Changing a minibinder against bacterial DNA-damage-inducible protein D

The target is bacterial DNA-damage-inducible protein D: MKEHNKQLVEAAQQAGVATAIDFAIFQNHGYRGLYGGLDQKAIHQRKGLKKSQKILDHMGSTELAANLFRATQTEEKLKRDGVNSKQQANTTHFDVGRKVRQTIQELGGTMPEELPTPQVNIKQLENSVKITEKK

The starting minibinder is: SNEEVKEFIYQFVLSLLKVKLKLPKELREKVEEGIEDFMKEVIKKGALTKEEAEKIIEEAEKRVEEIRKQQ

Every structure and every effect described here is a computed prediction, and none comes from a measurement.

The first mutant makes the change L27K in the starting design, which is the reference until a better design replaces it. L27, in the binder's second helix, rests against target M1. The mutant is predicted to bind worse. The lysine finds no lasting partner, and a hydrogen bond to target S61 passes from binder E33 to D37. The loss of a small nonpolar contact may account for the decline.

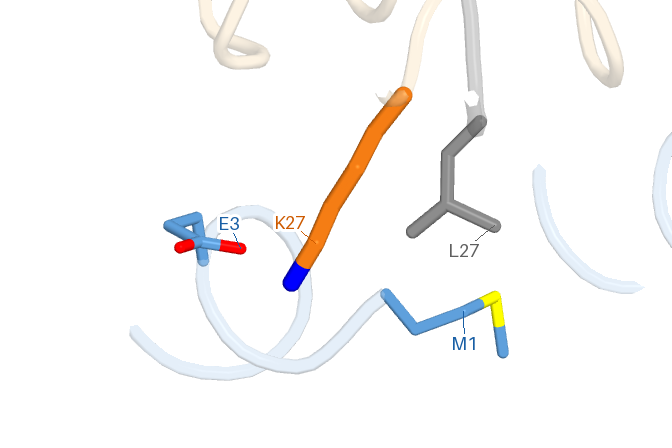
L27K near target M1 and E3, with the old side chain in gray, the new one in orange and target residues in blue. These views use one predicted model apiece and draw its polar contacts as dashes; the text goes by what most predictions agree on, which may be fewer bonds.

V5K alters the binder's first helix, where the valine only grazes target L107. This change is predicted to improve binding greatly, and the mutant becomes the reference. K5 lies against that leucine, and binder F8 gains contact with target V100. Lysine carries its charge at the end of a long hydrocarbon stem, which probably reaches a surface that valine is too short to cover.

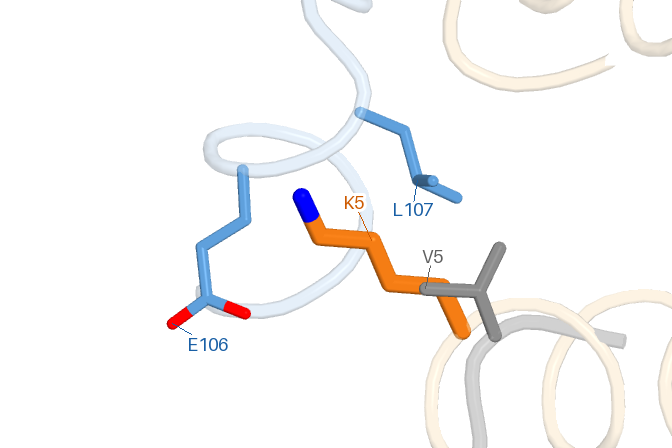
V5K beside target E106 and L107.

F38Y and K45M come together in the second helix, where F38 touches target L107 and K45 touches target G108. By the model, this mutant is far less likely to bind. Both new residues keep the same partners, so the contacts do not explain the result. Burying a hydroxyl or removing a charge could be costly, but the pair cannot separate these effects.

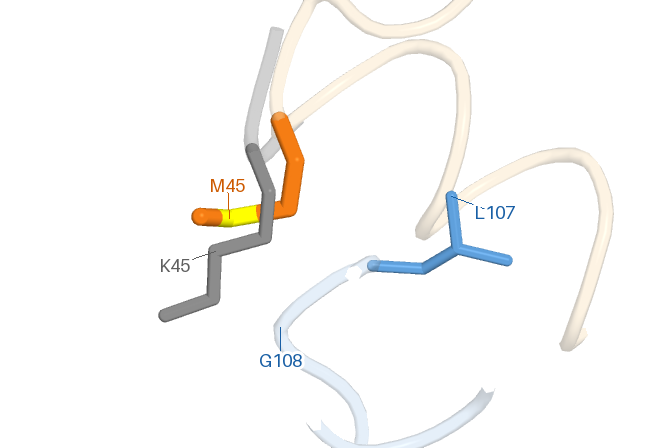
K45M beside target L107 and G108.

F8L replaces a first-helix ring that sits among target F69, V100, T103 and L107. The change is predicted to destabilize the complex severely, and the model no longer places the binder with confidence. Since leucine is also hydrophobic, the site seems to need the breadth or flat shape of an aromatic ring as well.

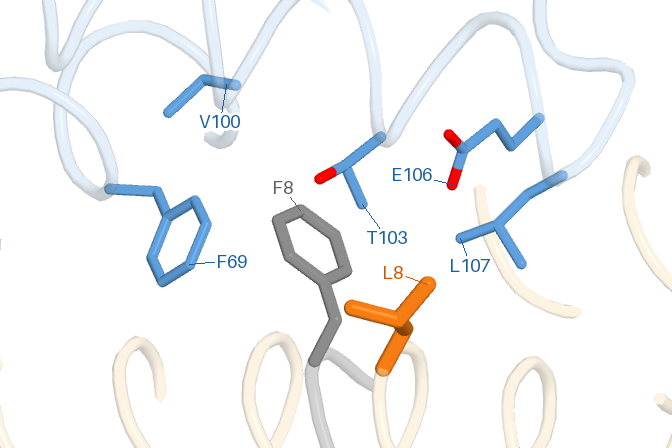
F8L with target F69, V100, T103, E106 and L107.

Farther along the first helix, L16M changes a residue in contact with target A65 and L68. Much worse binding is predicted. Methionine keeps both partners and also reaches target F69, so an added contact is no guarantee of improvement. Its flexible, unbranched chain may fill the space less snugly than leucine does.

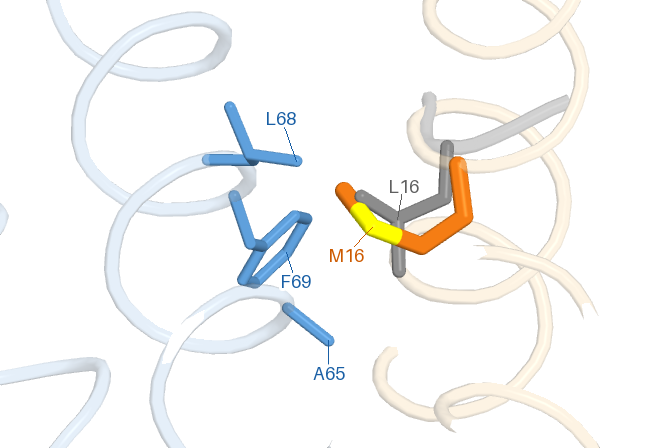
L16M with target A65, L68 and F69.

The next mutant combines F8Y with A47H. Binder F8 meets target F69, V100, T103 and L107, while A47, in a binder loop, touches the same L107. Predicted binding is about the same, and the reference stays. Y8 retains only target F69 and T103, and binder I9 and V42 lose target L107, but H47 touches that leucine and hydrogen-bonds to its backbone. Each change may be tolerated, or a gain from one may offset a loss from the other.

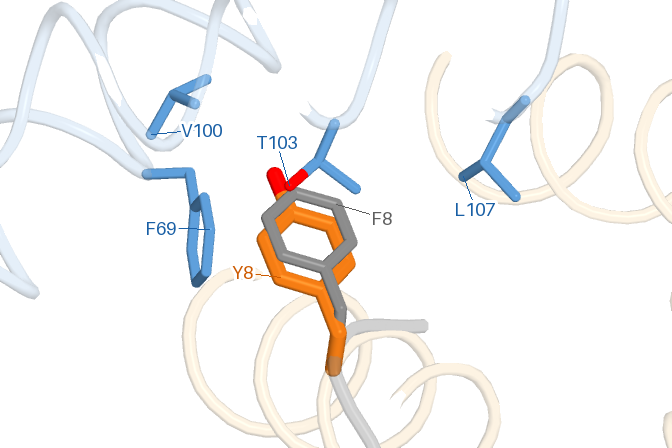
F8Y with target F69, V100, T103 and L107.

L16M is now paired with V19A in the first helix. In the reference, L16 contacts target A65 and L68, and V19 contacts target H4. Together the changes are predicted to impair binding greatly. M16 again adds target F69, A19 scarcely reaches H4, and binder F8 loses target V100. Because L16M alone does similar predicted harm, this mutant says little about V19A.

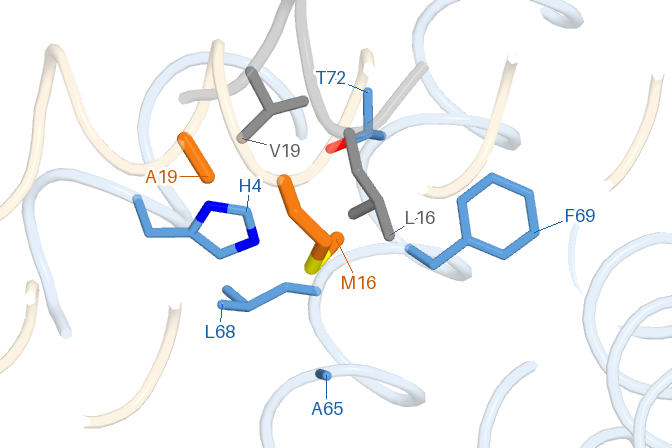
L16M and V19A with target H4, A65, L68, F69 and T72.

F8D and F12P replace neighboring rings on the first helix. F8 lies among target F69, V100, T103 and L107, and F12 lies against target A65 and F69. The mutant is far less likely to bind, by the model, which finds no reliable arrangement for the complex. Aspartate brings a charge to a largely nonpolar patch and proline tends to break helices, so either could be responsible.

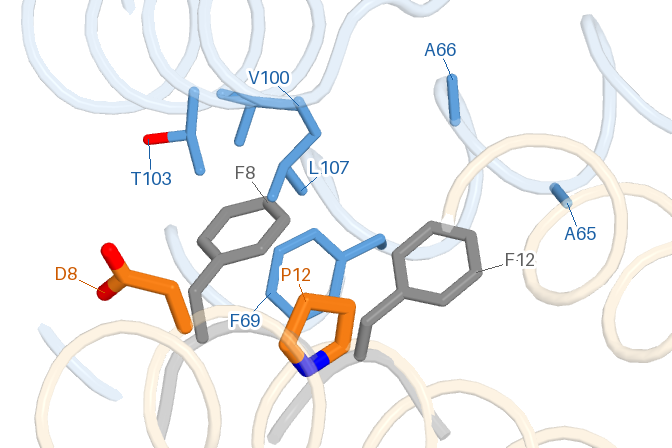
F8D and F12P laid onto the reference's pose, with target A65, A66, F69, V100, T103 and L107.

L16G removes the binder side chain that meets target A65 and L68. The prediction is a strongly destabilized complex. Glycine makes no persistent contact, and the hydrogen bond from binder S15 shifts from target Q73 to T72. The change probably leaves a gap at the interface, and glycine's flexibility may also loosen the helix.

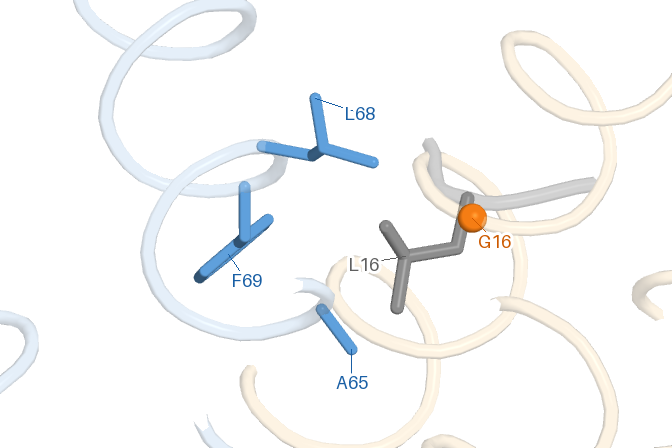
L16G with target A65, L68 and F69.

S15Y and V31M involve the first and second helices. S15 touches target F69 and hydrogen-bonds to target Q73, while V31 only brushes target L68. This mutant is predicted to bind far worse, and its position on the target becomes uncertain. A tyrosine may be too large for the space that serine occupies, although a contribution from V31M cannot be excluded.

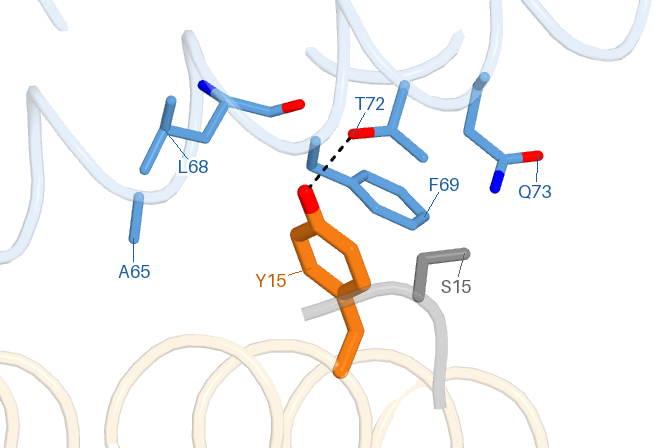
S15Y with target A65, L68, F69, T72 and Q73.

L16I swaps the binder leucine facing target A65 and L68 for its isomer. The change is predicted to impair binding severely. Isoleucine keeps those neighbors and adds target F69, while binder K22 loses its hydrogen bond to target Q7. As the volume is unchanged, shape is the likely issue: isoleucine branches closer to the backbone than leucine does.

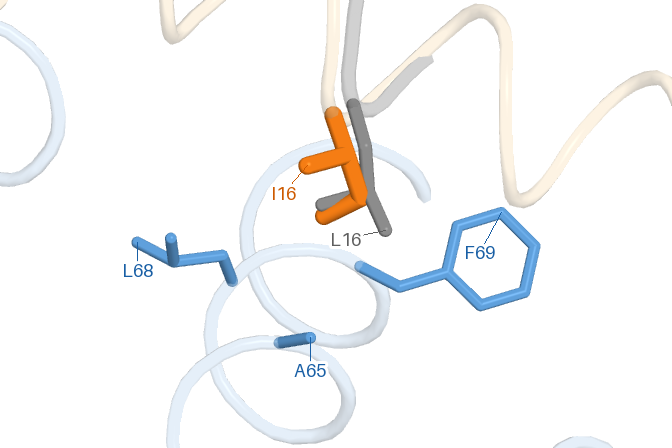
L16I with target A65, L68 and F69.

V42L lengthens a second-helix side chain that rests on target L107. The mutant is predicted to bind better and becomes the reference, which now carries V5K and V42L. L42 keeps the same partner, while binder F38 moves from target L107 to I104. The leucine may cover L107 more fully and let the ring settle nearby, and it also suits a helix better than valine.

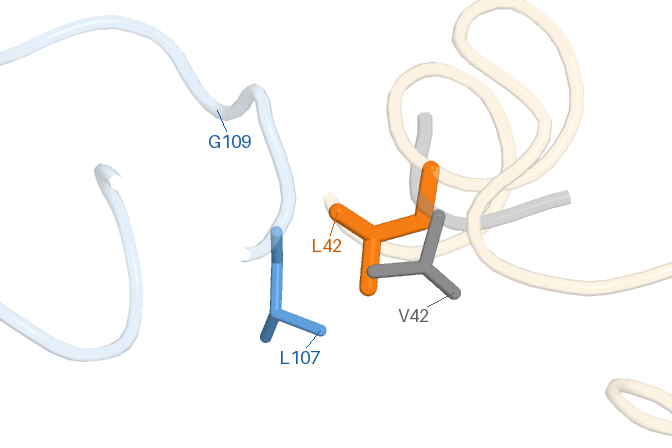
V42L beside target L107 and G109.

L16F puts a ring where the binder's leucine meets target A65 and L68. By the model, binding becomes much less likely. F16 only skims L68, and binder K22 parts from target Q7. Meanwhile binder L27 gains target L64, and binder V31 gains target A65 and L68. This rearrangement suggests that the ring does not fit the leucine's site and that the helices shift around it.

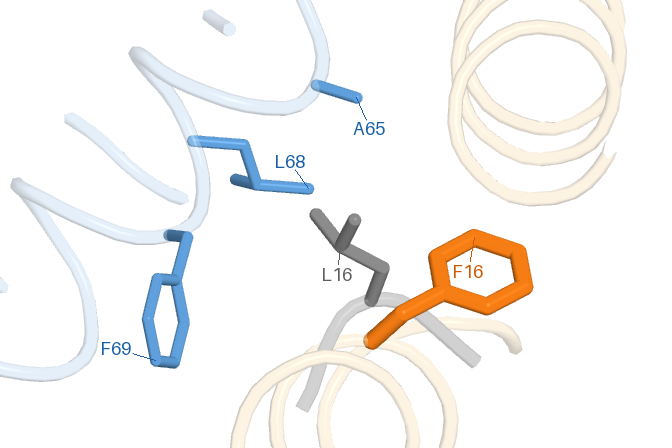
L16F with target A65, L68 and F69.

E29K reverses the charge of a second-helix residue that has no regular contact with the target. Predicted binding is essentially unchanged, and the change is not kept. The lysine also stays clear of the target, so charge at this position probably matters little to the interface.

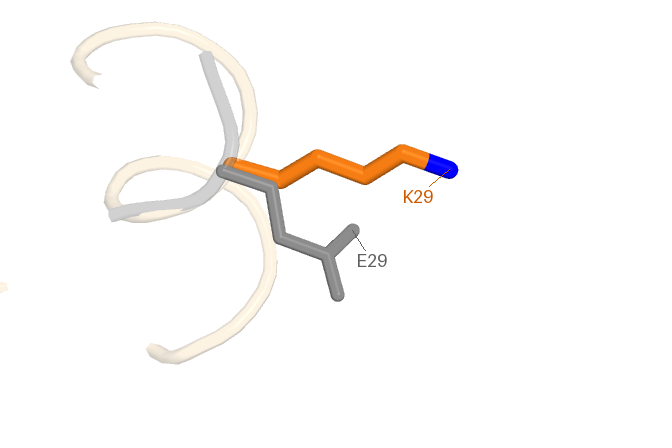
E29K, with no target residue near enough to be drawn.

F12S exchanges the binder ring lying on target A65 and F69 for a small polar group. It is predicted to destabilize the complex greatly, and no dependable placement of the binder emerges. Serine presumably leaves this nonpolar surface uncovered. Unlike the earlier pair containing F12P, this mutant isolates the importance of F12.

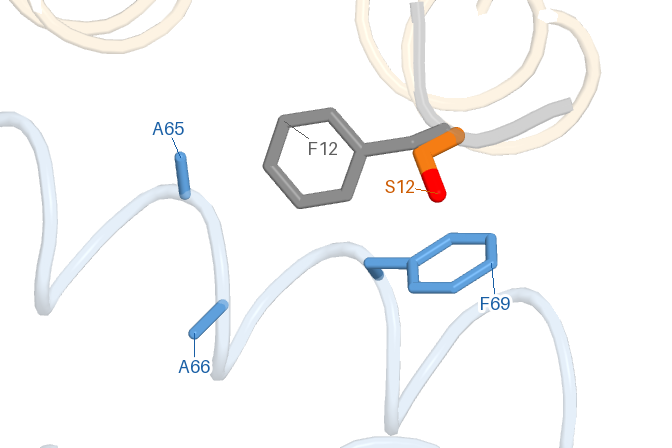
F12S with target A65, A66 and F69.

K45S shortens a residue, late in the second helix, that leans on target G108. The mutant is about as likely to bind as the reference, by the model, and is set aside. Serine still touches G108 and adds a hydrogen bond to the backbone of target L107. Binder V19 and K22 lose their packing against target T72 and Q7, respectively, which may cancel any gain.

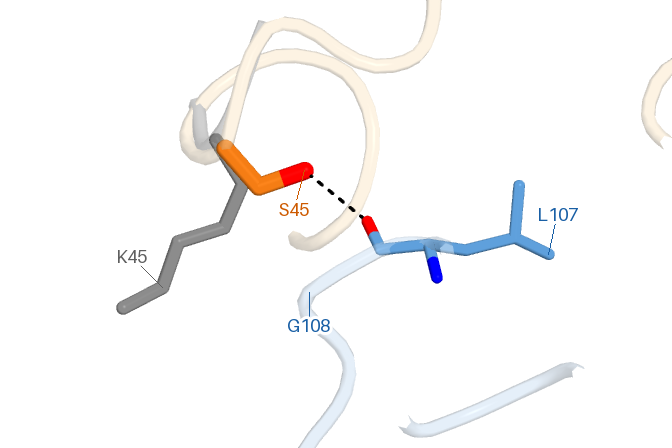
K45S beside target L107 and G108.

K62E reverses a charge in the binder's third helix, at a position with no lasting target contact. The change is predicted neither to improve nor to impair binding appreciably, so the reference stands. The glutamate has no target partner either, which is the likely reason.

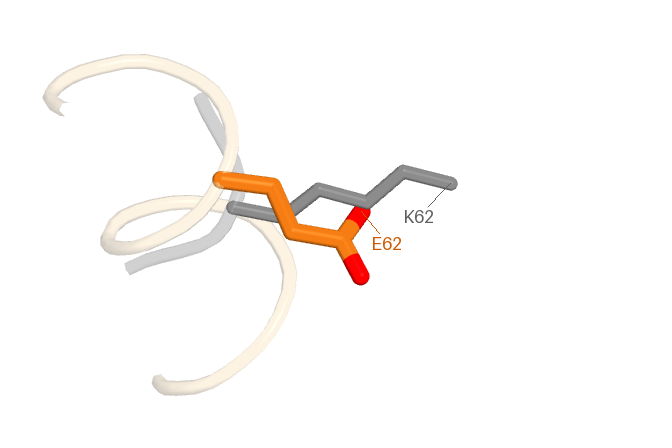
K62E, with no target residue within drawing distance.

F38L replaces the second-helix ring that now rests on target I104. The mutant is predicted to bind much worse. L38 holds no stable contact with the target, and binder K45 trades its packing on target G108 for a hydrogen bond to that residue's backbone. Leucine is probably too short to span the distance to I104.

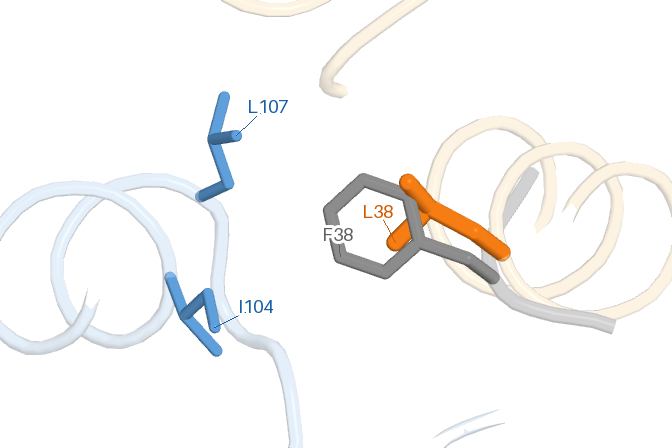
F38L with target I104 and L107.

V13A and V19A trim valines in the first helix. V13 has no consistent target partner, and V19 touches target T72 in the current reference. The pair is predicted to stabilize the complex and is carried forward. A19 now lies against target L68, as does binder V31, and binder L27 moves from target M1 to H4. Binder D37 takes over from E33 in bonding to target S61, and binder K22 loses its hydrogen bond to target Q7. The smaller, helix-favoring alanines may let the binder seat more comfortably, but neither change can be credited alone.

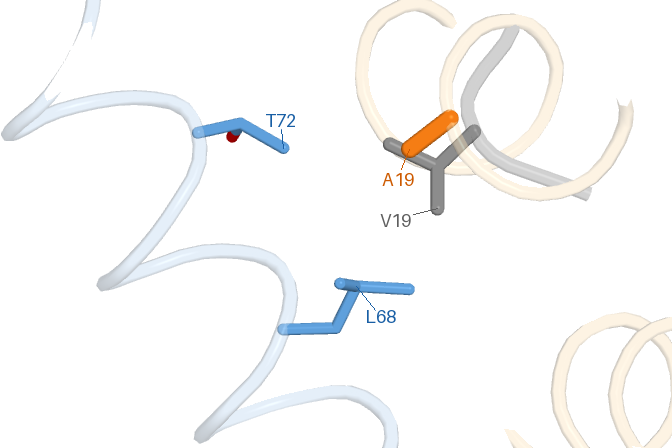
V19A with target L68 and T72.

The best design overall carries V5K, V13A, V19A and V42L. It is predicted to bind far better than the starting design, and its interface is modelled with confidence. Its sequence is: SNEEKKEFIYQFALSLLKAKLKLPKELREKVEEGIEDFMKELIKKGALTKEEAEKIIEEAEKRVEEIRKQQ

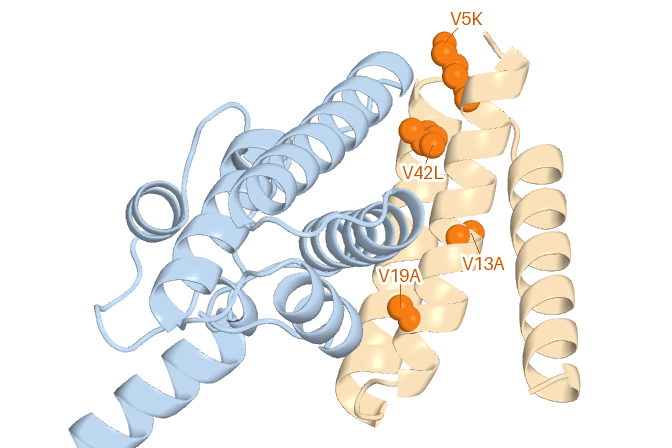
The whole final complex, with the target in pale blue, the binder in pale orange and side chains that differ from the start as orange spheres.

The predictions favor a binder that covers two neighboring nonpolar patches on the target, one formed by A65, L68 and F69 and the other around T103, I104 and L107. Binder F8 bridges them, F12 and L16 cover the first, and F38 reaches the second. Phenylalanine is favored at binder positions 8, 12 and 38. Position 16 appears to need the particular shape of leucine, since methionine, isoleucine, phenylalanine and glycine are all predicted to bind far worse.

Around this core, the model favors longer side chains next to target L107, with lysine at binder position 5 and leucine at 42, and it favors alanines at 13 and 19 when they come together. Polar contacts border the patches, with binder S15 bonding to target Q73, binder K30 to the backbone of target M59, binder D37 to target S61 and binder E41 to target T110, although no mutant tests any of these alone. Charge reversals at binder positions 29 and 62 make little difference.

The predictions argue against shrinking the binder's interface rings, reshaping L16 or putting lysine at position 27. They also disfavor F38Y with K45M and S15Y with V31M, though only as pairs. What they favor is to preserve the close-fitting hydrophobic center and adjust side-chain length around its edges.